# A minibinder for an archaeal WD40 repeat protein

The target is a WD40 repeat domain-containing protein from Archaea.

Target sequence: MRSKTVVRSLISGHITVVAHDDGTINLRVPGHRERRVTIAAVPSVLLTMTDREGKDVLVVGDALGRVHVIPLDCATVTSRLDLEAGRVRALAASPTEQGDVVVATSKGMVAVVDLSTSTSSTVAQMDGPVASLRVSEEALIATVRGTHVTLDWQGSTLSTHAPKRPTSRRYPRRRSTLVVGPDHRLIAPM

Starting minibinder: QQYLFEPYIPIPEFRRIFLERSREAGMSDDDALRIFRDLRRRHGVGGTIPAEVMVNAFLALYRAAQ

Predicted structure:
Amino acid sequence: MRSKTVVRSLISGHITVVAHDDGTINLRVPGHRERRVTIAAVPSVLLTMTDREGKDVLVVGDALGRVHVIPLDCATVTSRLDLEAGRVRALAASPTEQGDVVVATSKGMVAVVDLSTSTSSTVAQMDGPVASLRVSEEALIATVRGTHVTLDWQGSTLSTHAPKRPTSRRYPRRRSTLVVGPDHRLIAPM
Amino acid sequence: QQYLFEPYIPIPEFRRIFLERSREAGMSDDDALRIFRDLRRRHGVGGTIPAEVMVNAFLALYRAAQ
């Protein structure tokens, strides 16, 4: 039997999640045996958050542009939404609406997904792939081609910042992961 | 606080996160550094460590804190 390869791992408090290139996702949640969930695509990004009803869920973005919802208590996919906007690159819990997730994609979509209705509302369409996303009550910061674009929640650009050429590092590939806290704050990789 | 990892973690990032979580679990920095050095020696690949090593380390820290 061919070995599967880990493509993403998530650690959130005492929860661990390991996602593989064959779409299998292993969940370790306190009080449960290890459980396995399979999606029909390569998982690209993982997020734990609280839904509108206060239940803990795993949100999975995949390489085909779909968003899956997996309640941690049942460990089954209960909702799936295809954004049709390329690889899901970033997920962040909305800091203003519990149960909403902000999604950014390789085709430049920045959208809010309402997990309870499985619907999306586009905030902005960027002119290139969104590499990362940070959210706060006041604004979203999307990184596109190395430029940090600050948007309000209506999609209007508040500012842009194109940092100077970055200093060379010991680790030239940027494989560090954005960290999303339980209060919807992103922690930038160091 | 949650951490999302690609399959390989740069060693400086691994060290920082591991030490932070070890302190939260009540481990001395000396013990945490000793374990980190062993993990780096056993699993290091080109300035990185596989993310599964971090996941397993966190599970071990969680069990020790029970």

Nothing here is measured experimentally; structures and binding outcomes alike are computational predictions.

## The first helix and first strand

P12Y places a tyrosine in the binder's first helix, where the proline has no lasting contact with the target. Relative to the starting design, which is the incumbent, the change is predicted to make a poorer binder. The binder shifts, and the tyrosine finds no steady partner either, so the contacts leave the loss unexplained.

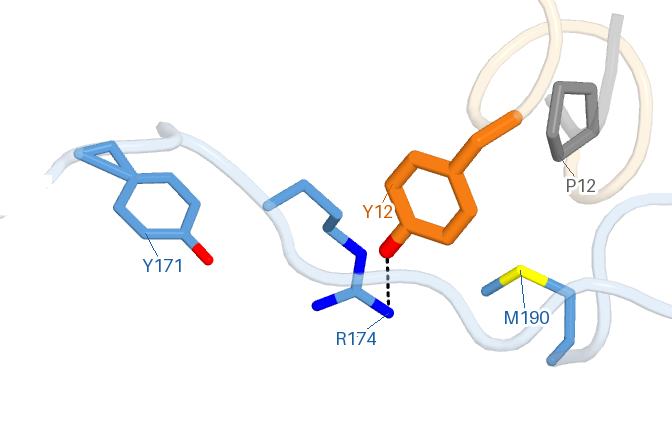
P12Y, with the old side chain in gray, the new one in orange, and target residues Y171, R174 and M190 in blue. Throughout, dashed lines are the polar contacts of just the one model drawn; some don't hold up in repeat predictions, and the text doesn't count them.

L4Q replaces a leucine in the binder's first strand that lies against target R8, L10, V45 and L46. With this change, the models suggest, the binder may well bind less avidly. The glutamine hydrogen-bonds to target R8 and the L46 backbone but loses L10, while binder E6 gains a salt bridge to target R8. The new polar bonds may not repay the cost of stripping water from the amide.

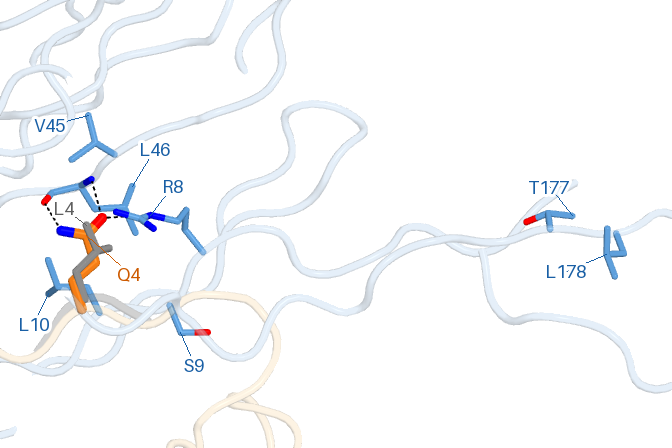
L4Q, shown with target R8, L10, V45 and L46.

R16W exchanges a first-helix arginine, which makes no steady target contact, for tryptophan. This variant of the incumbent is predicted to be a much weaker binder. It has no reliable modelled position on the target, so contacts cannot supply a reason, and the starting design stays.

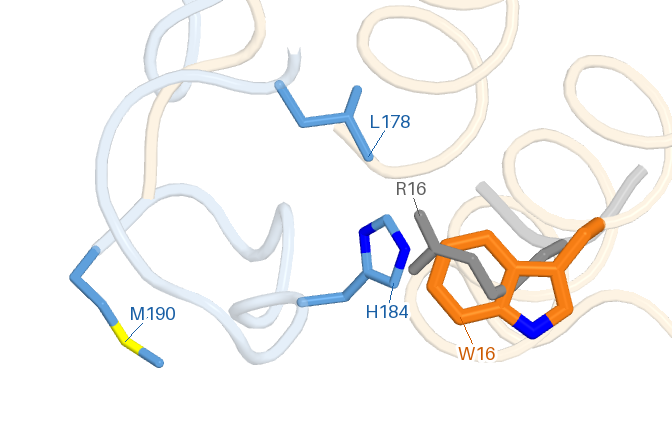
R16W, shown with target L178, H184 and M190.

## The third helix and second strand

L59W enlarges a residue of the binder's third helix that rests on target T16 and R28. Following this change, predicted binding is greatly enhanced, and the variant becomes the incumbent. The tryptophan leaves target T16 and spreads across R28, V29 and P30. As the binder resettles, its E6 forms a salt bridge with target R8 and its N56 a hydrogen bond with target R28. The broad indole probably covers the arginine and neighbouring loop better than leucine can, though the added polar contacts may share the credit.

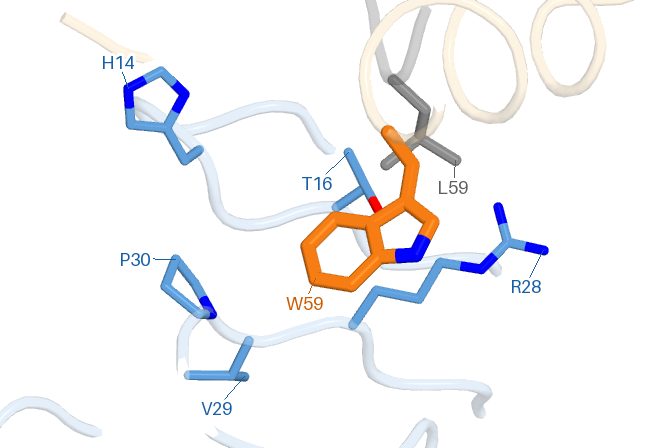
L59W, shown with target T16, R28, V29 and P30.

A51S adds a hydroxyl to a third-helix alanine that only grazes target S9. Introduce it and what you get is an improvement in predicted binding. In an adjusted pose, the serine hydrogen-bonds to target S9, apparently turning a marginal contact into a specific one with little added bulk. The incumbent now carries both L59W and A51S.

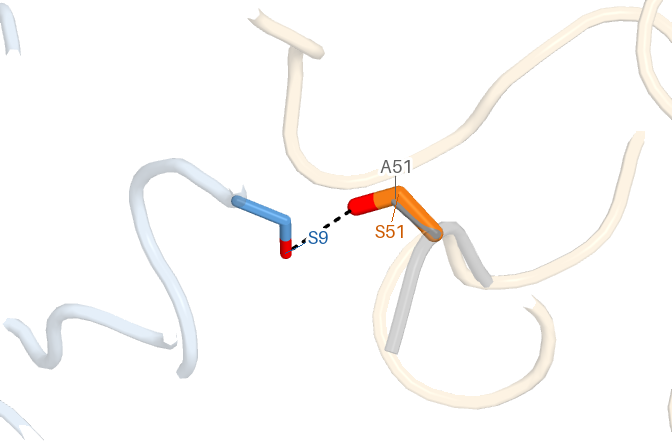
A51S beside target S9, with the old binder laid onto the new pose.

P10Y alters the binder's second strand at a proline with no consistent target partner. According to the prediction, this variant should bind about as well as the incumbent. The tyrosine merely brushes target V179, probably too lightly to bury much of its ring, and the proline is kept.

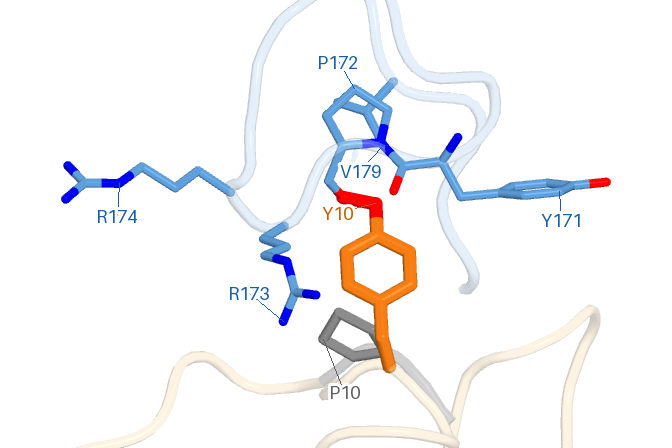
P10Y, shown with target Y171, P172, R173, R174 and V179.

## Strand pairing and the packing around target I11

L4I substitutes an isomer for the binder leucine that packs against target R8, L10, V45 and L46. Relative to the incumbent, it makes a far poorer binder in the prediction. The isoleucine keeps only target L10 of those partners, meeting L178 and V180 instead and forming a backbone hydrogen bond with L178. As with glutamine, the substitute may draw the strand into a less favorable arrangement, here perhaps because it branches close to the backbone.

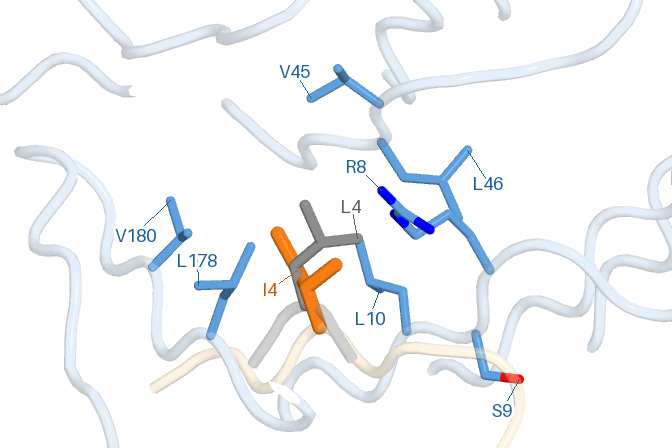
L4I, shown with target R8, L10, V45, L46, L178 and V180.

F5P replaces a first-strand phenylalanine that leans on target S9 and I11 and makes backbone hydrogen bonds to target R8 and S9. With this change, the binder is expected to bind far less avidly. No dependable bound arrangement emerges. Proline lacks an amide hydrogen and restricts the backbone, so it probably disrupts strand pairing while also removing the aromatic packing.

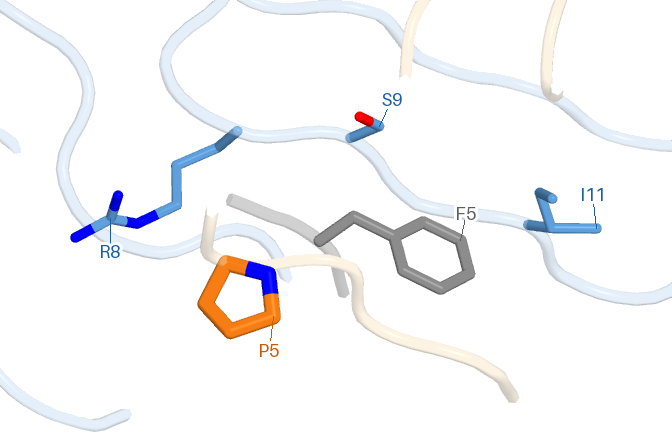
F5P, shown with target R8, S9 and I11.

F58M puts methionine in place of a third-helix phenylalanine that sits against target I11. As a variant of the incumbent, it is a stronger predicted binder, and the change is carried forward with L59W and A51S. The methionine still packs against target I11, while binder V55 loses its contact with that residue as the pose moves. A flexible hydrophobic chain may fit around the branched isoleucine more comfortably than a rigid ring, although the contacts alone do not explain the gain.

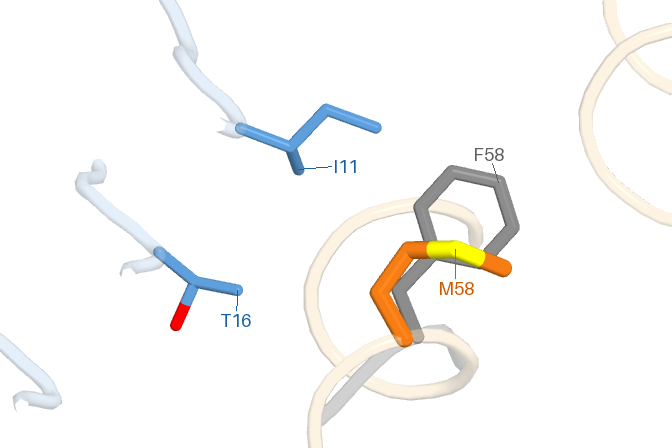
F58M, shown with target I11 and T16.

V55E brings a negative charge to the third helix, where valine rests on target T16 and V18. Following the change, computed binding is sharply reduced. The binder can no longer be placed with confidence. A likely reason is that this largely nonpolar patch offers a carboxylate little in return for the water it must shed.

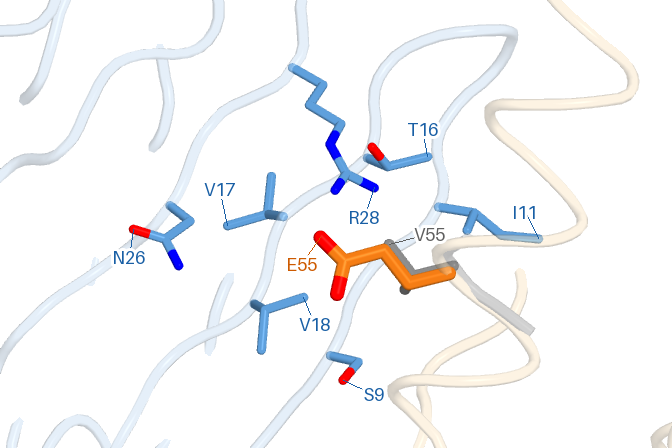
V55E, with the variant laid onto the earlier design's pose, near target I11, T16, V18 and R28.

## The first strand and its flanking loops

L4G removes the binder side chain that contacts target R8, L10, V45 and L46. Introduce it and the prediction shows essentially no shift in binding. The glycine only skims target R8, S9 and L10 in an altered pose. Leucine's packing thus seems dispensable in this incumbent. Glutamine and isoleucine may have done harm through their own interactions, though they were tried in earlier backgrounds. Leucine stays.

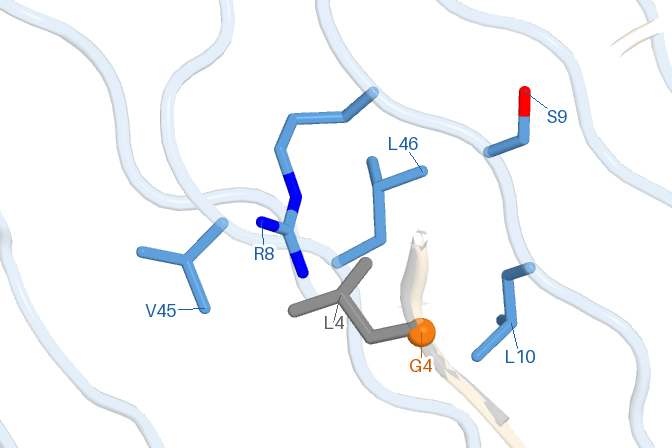
L4G, shown with target R8, S9, L10, V45 and L46.

Y3F takes the hydroxyl from a first-strand tyrosine that both packs against target I11 and pairs with its backbone. The variant is expected to bind about as well as the incumbent. The backbone hydrogen bond persists, and although the ring loses its packing, binder M54 comes to rest on target I11. One contact may offset the other, and the change is not adopted.

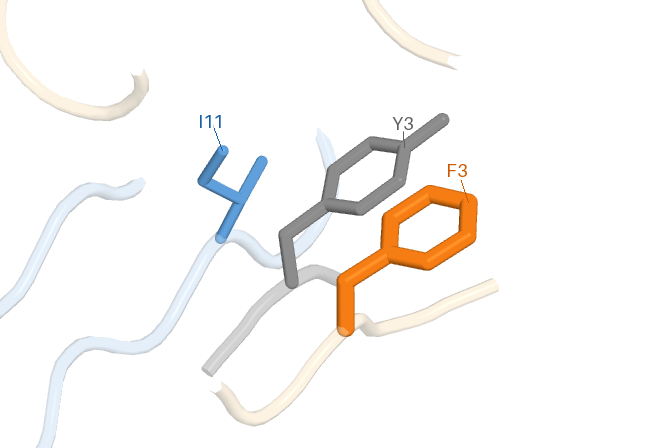
Y3F, shown with target I11.

Q1M changes the binder's N-terminal glutamine, which lightly touches target I11, S12 and G13. Relative to the incumbent, it gives a roughly equivalent predicted binder. The methionine retains those glancing contacts and adds equally faint ones with target D183, R185 and I187. None seems close enough to reward a hydrophobic side chain, and glutamine remains.

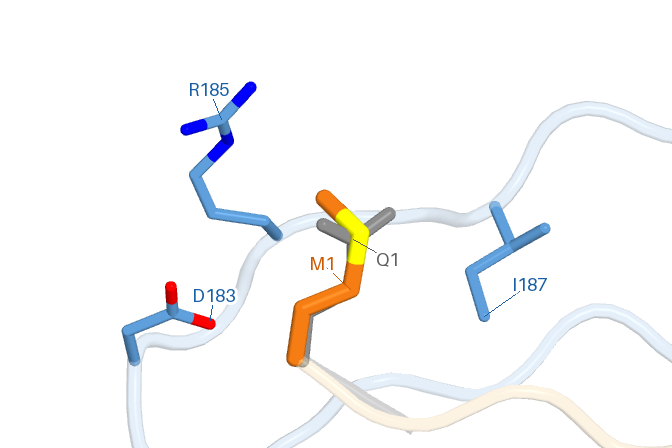
Q1M near target D183, R185 and I187, with the old binder laid onto the new pose.

Y3I swaps the binder tyrosine that pairs with and lies against target I11 for a branched aliphatic residue. With this change, the modelled binder may well bind much as before. Isoleucine preserves both the backbone hydrogen bond and the packing. Together with Y3F, this suggests that the backbone matters more here than the particular side chain. The incumbent keeps its tyrosine.

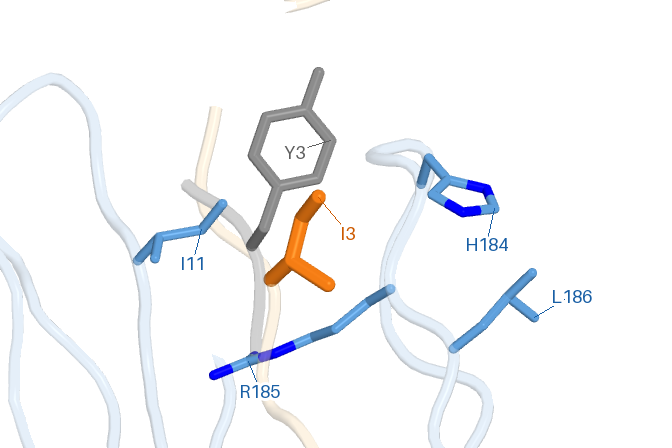
Y3I, shown with target I11, H184, R185 and L186.

E6D shortens the acidic residue in the loop after the binder's first strand, where glutamate forms a salt bridge with target R8. As a variant of the incumbent, it is predicted to be about equally effective. Aspartate maintains the bridge as the pose adjusts, so the pairing appears to tolerate either length. Glutamate is retained.

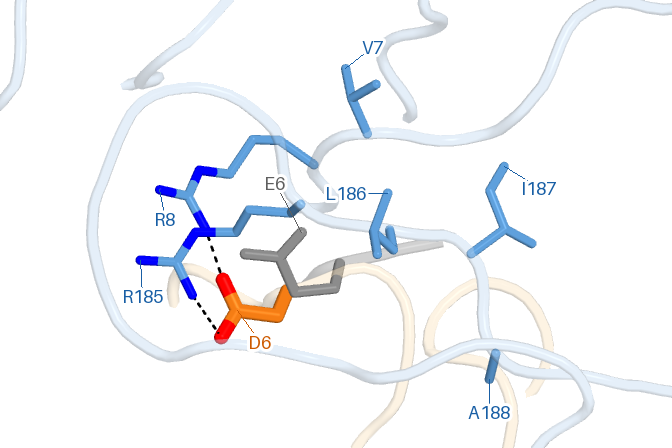
E6D, shown with target V7, R8, R185 and I187.

## What the target asks of a binder

The best design combines A51S, F58M and L59W. It is predicted to bind far better than the starting design, through a confidently modelled interface.

Final sequence: QQYLFEPYIPIPEFRRIFLERSREAGMSDDDALRIFRDLRRRHGVGGTIPSEVMVNAMWALYRAAQ

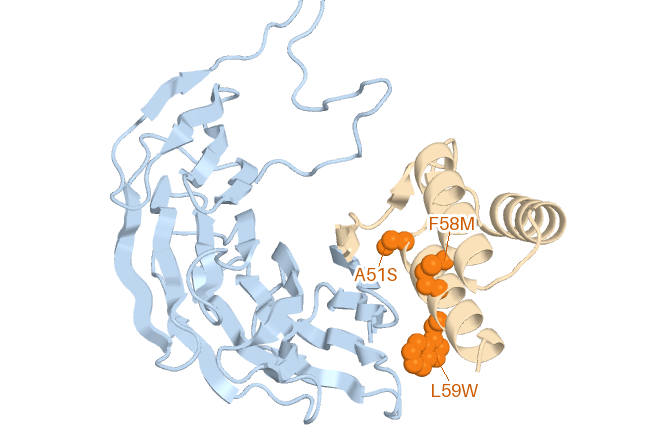
The whole final complex, with the target in pale blue, the binder in pale orange, and the side chains that differ from the start as orange spheres.

The predictions favor a binder strand that pairs with the target's, joining the backbones of binder positions 3 and 5 to target I11 and S9. Binder F5 adds aromatic packing, while position 3 accepts tyrosine, phenylalanine or isoleucine. Nearby, binder Q2 hydrogen-bonds to target T48, and either acidic residue at binder position 6 reaches target R8. Binder position 4 accommodates leucine or glycine.

All the computed gains come from changes in the binder's third helix. There the predictions favor a small hydrogen-bonding residue at 51 for target S9, a flexible hydrophobe at 58 for target I11, and a broad aromatic at 59 for target R28, V29 and P30. Binder V55 covers target T16 and V18, binder N56 bonds to target R28, and binder Y62 rests on target H14 and P30.

Within the binder, the predictions disfavor proline at 5, a negative charge at 55, and glutamine or isoleucine at 4. They also disfavor tyrosine at 12 and tryptophan at 16, so even a position without steady target contacts is not necessarily free to change.